Researcher: The target is a putative T7SS-secreted protein from Streptomyces, possibly a single domain of it.

Target sequence: MTNRPTDWHVLDLDRDPVPGDPLEVKELARKLGDFADDVSSALRSVRGLSGDTAVQDWAGLSGDAYREQFGDLPNELGKLEKSYRLASGSLETYWPKLETAQADADRALAQGRTARQDLDAAKTTQGNANDWVGSAVQRELATGTPSTGTVWTGP

Starting binder, a 68-residue minibinder: DEDEELLKEITDEERERADRMFDTLKPIFPSDSKFEKFLQLLKIAAMRQGDKSLARLAQAMIVKAEKR

The predicted pose of the binder on its target:
């Protein structure tokens, strides 16, 4: 089960940059490895058939007929096992990297949340300072203007 | 009937494995007839080797091939 954050817009992202569930990837790796093991077992059984005349007799096959019909099979099963084994190993390497990337992304998101909070606080402080300047200007106009016009005789 | 006895102990996980193995192995064979003959040979070899898990997988694949 994945409990990924959803507020990626804090980082100006449309969505989670590293979606997925590392534990599901780990489980897939296990399943692919189990399949490779099943193929390995089949490969052993197939190899045993070439030397088991009782099984060949039950199947109605001579050793030559068996080789003609199924001669490439051990090679194909070997390739299949190897492919699934490699895929399993690749996913075993990948899932911790996905986990780490998700942790890094989540840390960046947390930093972004803090930066947004700091920006909001700075905007509030700036607004309060602007209000203070406006009030000081109004006090200056109210106290300084009405009584000073008599000093200049200009003429 | 004896084939049904093999499948009485098959788990859901083993059935999933059999389905996956069926789909993966079938394209290797040039015909359904050769694939089905291979499945029968695999079952017999697994039983003679005492590999009950592989025998169950082979039997499940045989039944799947017959349902087509």
């Amino acid at each position: 089960m994945t409990n990924r954050p959803t507020d990626w817009h804090v980082l100006d992202l449309d969505r989670d940059p590293v979606p997925g569930d590392p534990l599901e990837v780990k489980e897939l790796a296990r399943k692919l490895g189990d399949f490779a093991d099943d193929v390995s077992s089949a490969l052993r059984s197939v190899r045993g058939l070439s030397g088991d005349t009782a099984v060949q007799d039950w199947a109605g096959l001579s050793g030559d007929a068996y080789r003609e019909q199924f001669g490439d099979l051990p090679n194909e099963l070997g390739k299949l096992e190897k492919s699934y084994r490699l895929a399993s190993g690749s996913l075993e390497t990948y899932w911790p990297k996905l986990e780490t990337a998700q942790a890094d992304a989540d840390r960046a998101l947390a930093q972004g949340r803090t930066a947004r909070q700091d920006l909001d606080a700075a905007k509030t402080t700036q607004g309060n300072a602007n209000d203070w300047v406006g009030s000081a200007v109004q006090r200056e106009l109210a106290t300084g203007t009405p009584s000073t016009g008599t000093v200049w005789t200009g003429p | 009937d004896e084939d049904e006895e093999l499948l009485k102990e098959i788990t859901d996980e083993e059935r999933e494995r059999a389905d996956r193995m069926f789909d993966t192995l079938k394209p290797i064979f040039p015909s359904d007839s050769k694939f089905e003959k291979f499945l029968q040979l695999l079952k017999i070899a697994a039983m003679r080797q005492g590999d009950k898990s592989l025998a169950r997988l082979a039997q499940a694949m045989i039944v799947k091939a017959e349902k087509r």

What is the site like?

Modeller: It is mostly helical. Target residues such as F35, L49, W58, F70 and L73 offer hydrophobic surface, with charged ones such as R30, K31, D34 and D38 toward one end. All structures and effects on binding here are computed, and none is measured. Each mutant is compared with the reference, the best design up to that point.

Researcher: What happens with F38Y and R48M, both in binder helix 3?

Modeller: Predicted binding is much weaker, so the starting design remains the reference. Binder F38 rests against target V46 and L73, while binder R48 forms a salt bridge with target D52 and touches V55. The mutant cannot be placed reliably on the target. A hydroxyl in a hydrophobic patch could be costly, as could losing the charge pair, but this mutant cannot separate the swaps.

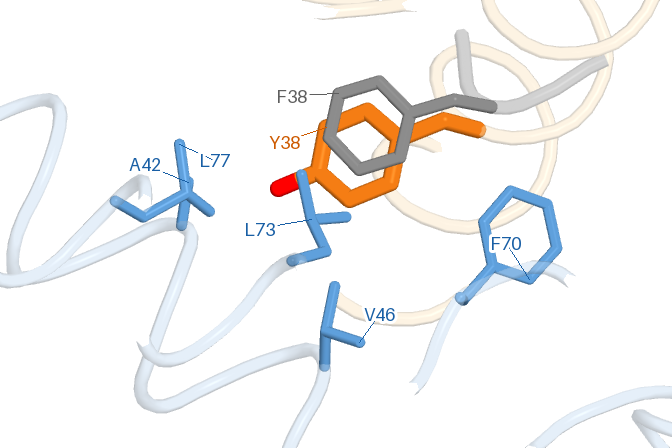
Binder swap F38Y near target V46, F70 and L73, with the old side chain gray, the new one orange and target residues blue. Dashes in these pictures mark polar contacts in a single prediction; the text follows the consensus of the predictions, so the two can differ.

Researcher: And I28M, in helix 2?

Modeller: It is predicted to be beneficial, and the mutant becomes the reference. Methionine lies against target E76, as isoleucine does. Elsewhere, binder T24 loses target Y84 and binder K37 loses target F70. A flexible, unbranched chain may fit more easily here, but the contacts do not explain the gain.

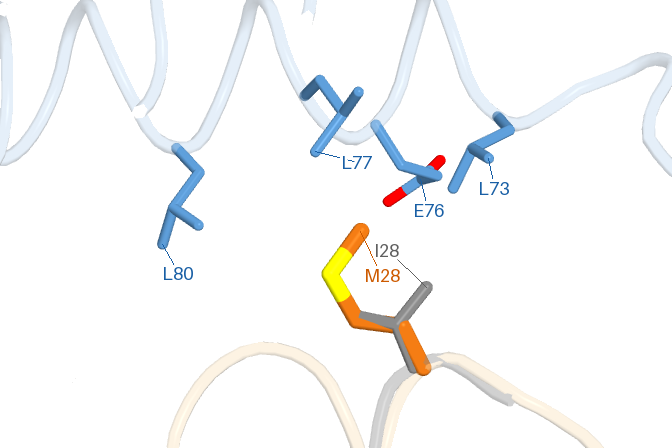
Binder swap I28M beside target L73, E76, L77 and L80.

Researcher: How does R17K, also in helix 2, compare?

Modeller: Predicted binding is weaker, and the swap is dropped. Binder R17 makes a salt bridge with target D38, which lysine only grazes. Binder L57 also loses contact with D38, and binder K37 shifts from target A59 and L61 to F70. Since the charge is unchanged, arginine's longer reach and broad guanidinium group probably matter.

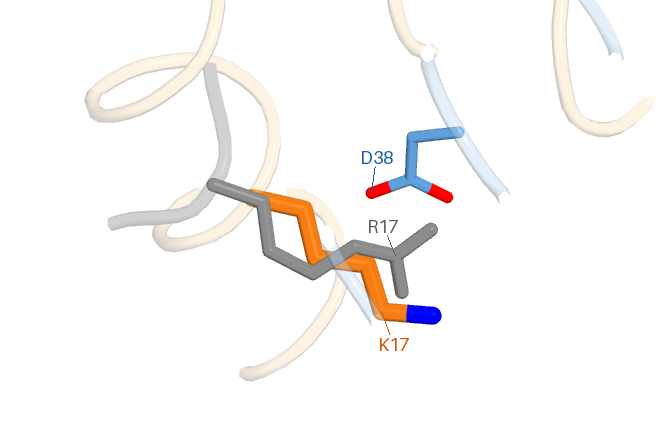
Binder swap R17K next to target D38.

Researcher: What about L57K, in helix 4?

Modeller: This mutant has stronger predicted binding and takes over as the reference. Leucine offers target D38 only a nonpolar surface, whereas lysine forms a salt bridge with it. Binder R17 also gains a salt bridge with target D34 and settles against both aspartates, though binder M21 loses target V39. The likely benefit is a better charge match to this acidic patch.

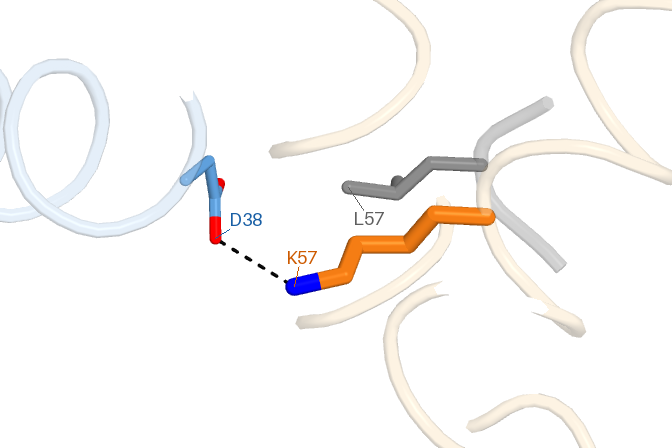
Binder swap L57K next to target D38.

Researcher: What do K34T and I44Y do together in helix 3?

Modeller: The pair is predicted to be neutral, so neither is kept. Binder position 34 moves its contact from target Q69 to F70. Binder I44 touches target V55 and W58, while tyrosine keeps only W58, and binder R48 loses V55 too. Contacts seem to be rearranged without a net gain.

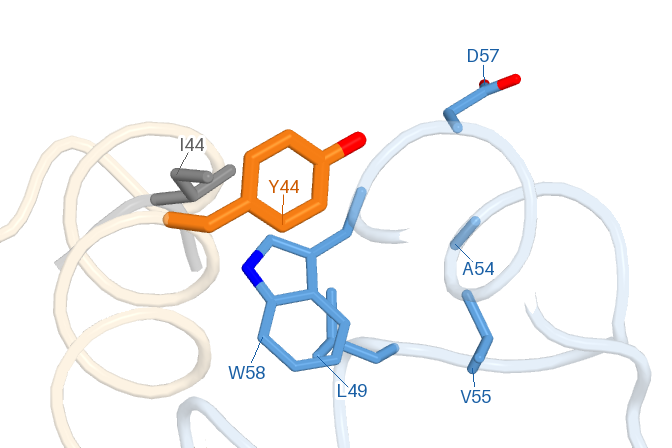
Binder swap I44Y among target L49, A54, V55, D57 and W58.

Researcher: And I10A, in a binder loop?

Modeller: Predicted binding is essentially unchanged, and I10 stays. Neither isoleucine nor alanine makes a lasting contact with the target, which probably explains why shortening this side chain matters so little.

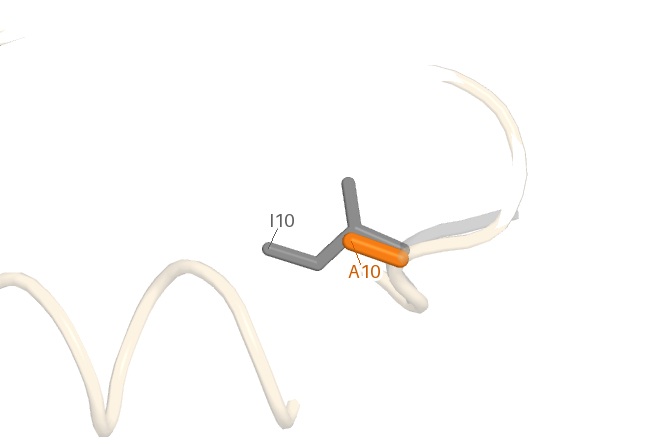
Binder swap I10A, with no target residue near enough to draw.

Researcher: Suppose I44Y comes with K67S, in helix 4.

Modeller: That combination is predicted to be neutral, and the reference stands. Binder Y44 keeps target V55 and W58, adds L49 and A54, and hydrogen-bonds to the A54 backbone. Binder L41 gains target Y66, while binder R48 loses V55. Binder position 67 has no consistent target contact with either residue. More contact does not necessarily improve the prediction.

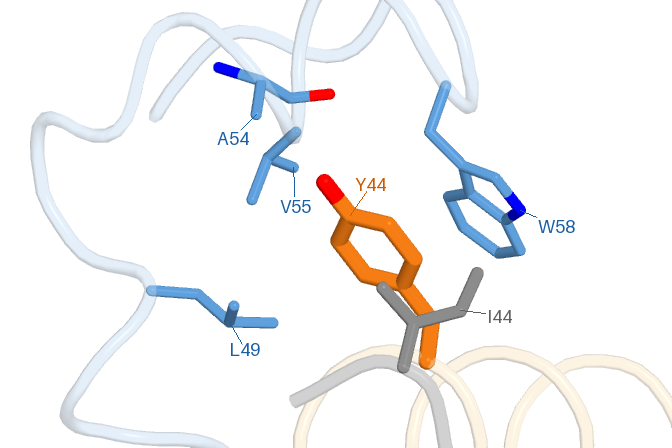
Binder swap I44Y with target L49, A54, V55 and W58.

Researcher: What does I44Y do alone?

Modeller: It leaves predicted binding about the same and is not adopted. The tyrosine sits against target L49 and W58 and hydrogen-bonds to the backbone of A54, but gives up V55. Binder R48 also loses V55, binder Q49 loses its hydrogen bond to target S45, and binder R20 gains a salt bridge with target D34. There appears to be room for a ring, with gains and losses roughly cancelling.

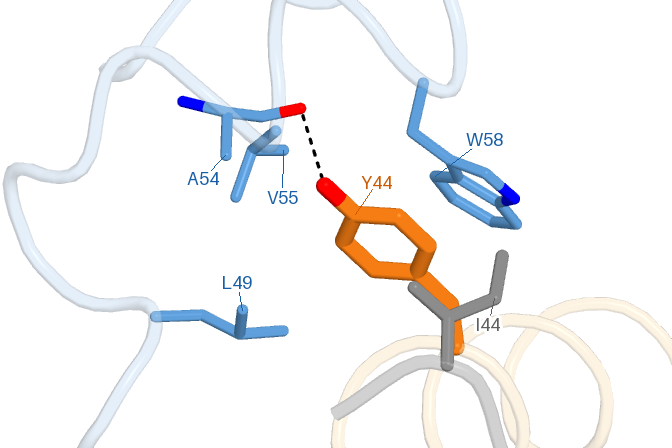
Binder swap I44Y on its own, near target L49, A54, V55 and W58.

Researcher: How does K37Y, in helix 3, fare?

Modeller: The swap is predicted to be neutral, so K37 remains. Both side chains hydrogen-bond to the backbone of target A59. Lysine also leans on A59, whereas the ring lies against target Q69 and F70. Tyrosine may simply be doing an equivalent job.

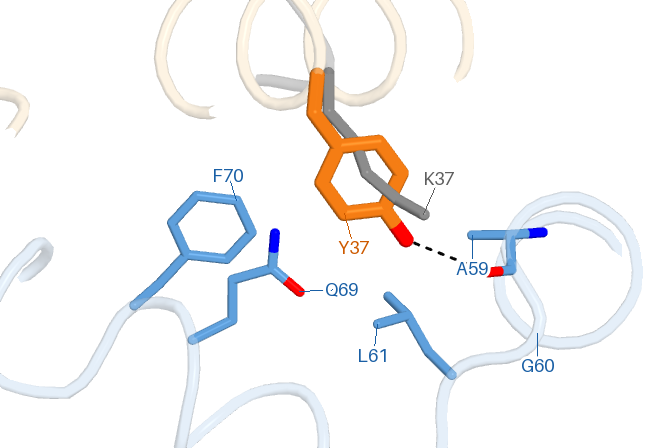
Binder swap K37Y near target A59, G60, L61, Q69 and F70.

Researcher: And R20F, in helix 2, combined with I44Y?

Modeller: Predicted binding is stronger, and both swaps enter the reference. Binder R20 sits against target K31, positive beside positive. Phenylalanine removes that repulsion and nestles against target L32 and F35, while binder Y44 contacts target L49 and W58. Binder L25 gains target F35, and binder E16 pairs with target R30, although it also nears the like-charged E27. Some packing is lost at binder R17, T24 and M28.

Since I44Y alone is neutral against the same reference, R20F probably supplies the gain, though it may depend on the tyrosine being present.

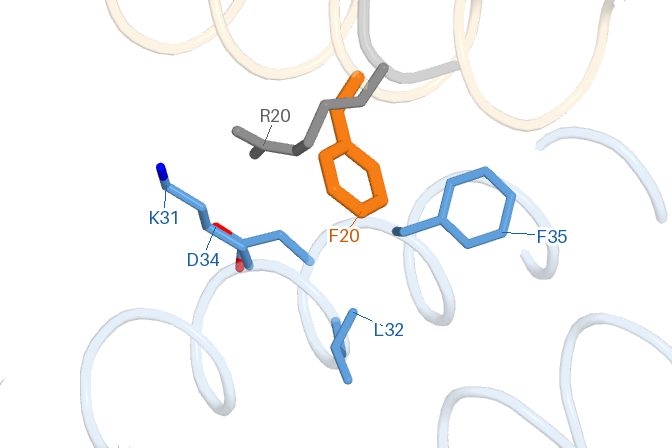
Binder swap R20F beside target K31, L32, D34 and F35.

Researcher: What is the effect of K34T with A45G, both in helix 3?

Modeller: Together they are predicted to be neutral and are not carried forward. Binder K34 touches target Q69 and hydrogen-bonds to its backbone, whereas threonine contacts target F70. Binder A45 fits against target S45 and L49, which glycine hardly reaches. Binder E16 gains a salt bridge with target K31 and binder F20 gains target Y84, perhaps offsetting those losses.

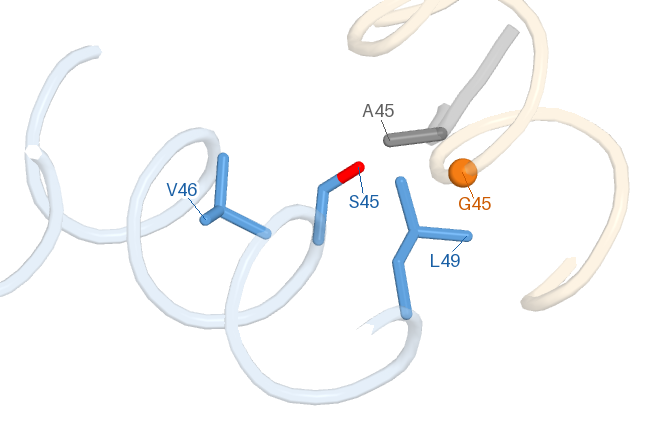
Binder swap A45G facing target S45, V46 and L49.

Researcher: And A45G by itself?

Modeller: Predicted binding hardly moves, and the reference keeps alanine. Removing the methyl group again loosens contact with target S45 and L49, and binder Q49 no longer rests on S45. However, the backbone of binder A46 now hydrogen-bonds to S45, and binder E16 and F20 make the same gains as in the paired mutant. The methyl seems dispensable, possibly because the neighbours adjust.

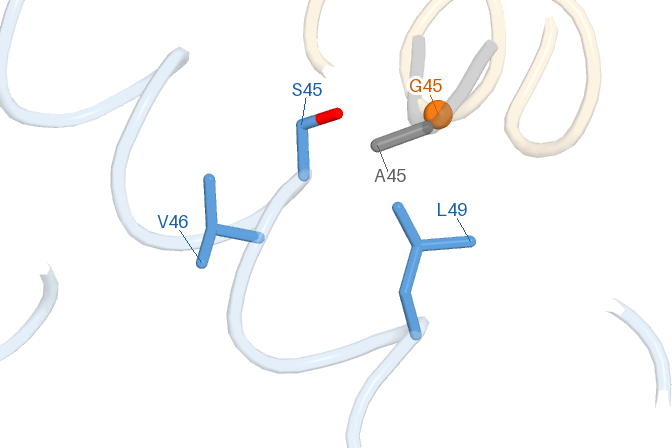
Binder swap A45G alone, near target S45, V46 and L49.

Researcher: What about M21H, in helix 2?

Modeller: It is predicted to be strongly deleterious, so M21 stays. Methionine packs against target F35 and D38. Histidine keeps both and even adds a hydrogen bond to D38. Nearby, though, binder F20 leaves target L32 and picks up Y84, and binder E16 trades its salt bridge with target R30 for one with K31. A rigid, polar ring may suit the surface around F35 poorly, but the contacts do not fully account for so large a drop.

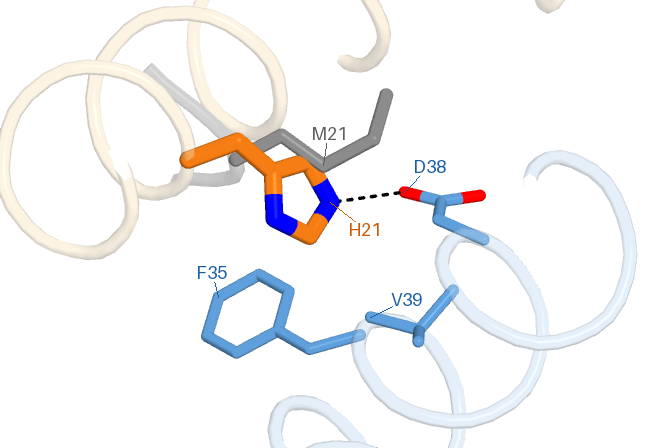
Binder swap M21H against target F35, D38 and V39.

Researcher: Does D51E, in a binder loop, change anything?

Modeller: Its predicted effect is neutral, and D51 is retained. Aspartate and glutamate both only brush target S41 and S45. The extra methylene preserves the charge and apparently reaches no useful partner.

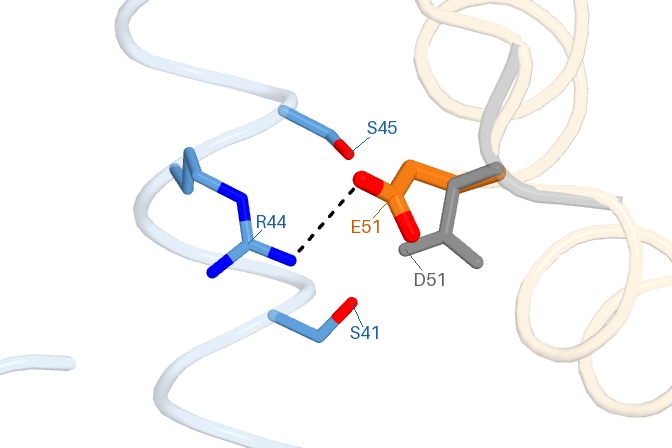
Binder swap D51E near target S41, R44 and S45.

Researcher: How does K34T behave on its own?

Modeller: Predicted binding is about level with the reference, which is unchanged. Threonine gives up lysine's packing and backbone hydrogen bond with target Q69 and touches target F70 instead. Either arrangement seems to serve equally well.

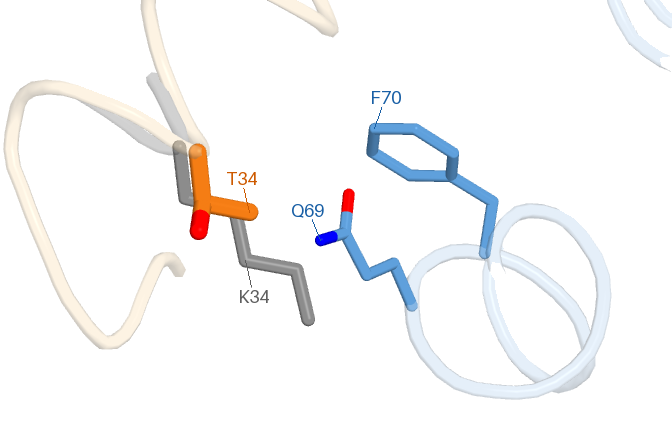
Binder swap K34T beside target Q69 and F70.

Researcher: And K34T with T24V, in helix 2?

Modeller: This mutant is predicted to be neutral, and neither swap is adopted. Valine has nearly the shape of binder T24 and lies against the same target residues, F35 and Y84, suggesting that the hydroxyl is unimportant. Binder T34 loses the hydrogen bond to target Q69 and only skims Q69 and F70, while binder E16 gains a salt bridge with target K31.

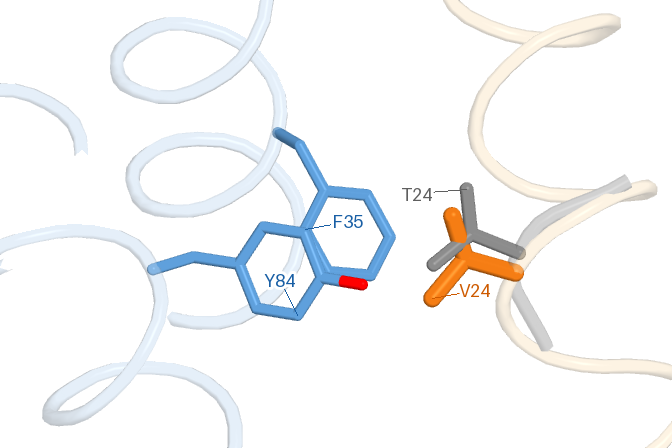
Binder swap T24V against target F35 and Y84.

Researcher: Which design is best overall?

Modeller: The one carrying R20F, I28M, I44Y and L57K. Its predicted binding is much stronger than that of the starting design, and its interface is modelled with confidence.

Final binder: DEDEELLKEITDEERERADFMFDTLKPMFPSDSKFEKFLQLLKYAAMRQGDKSLARKAQAMIVKAEKR

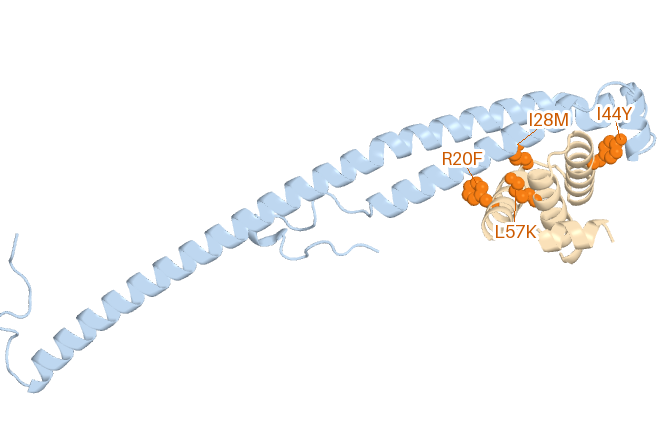
The final complex, with the target pale blue, the binder pale orange and side chains that differ from the start as orange spheres.

Researcher: So what does this target want from a binder?

Modeller: The predictions favor hydrophobic side chains around target F35, with positive charges at the neighbouring aspartates. In binder helix 2, that means phenylalanine at 20 against target L32 and F35, and methionine at 21, supported by T24 and L25. Methionine is preferred to isoleucine at binder 28, which ends up against target L80. Arginine at binder 17 pairs with target D34 and D38, and lysine at binder 57 also engages D38.

Binder helix 3 covers more hydrophobic surface, with F38 on target F70 and L73, L41 on target W58, Y66 and F70, and Y44 on target L49 and W58. Isoleucine appears to serve about as well at 44, and binder positions 10, 24, 34, 37, 45, 51 and 67 tolerate the swaps tried without improving.

The predictions argue against lysine at binder 17, histidine at 21, and F38Y combined with R48M, and probably against a positive charge at 20 facing target K31. They favor matching each patch's charge and shape, since an added hydrogen bond or contact does not by itself ensure stronger predicted binding.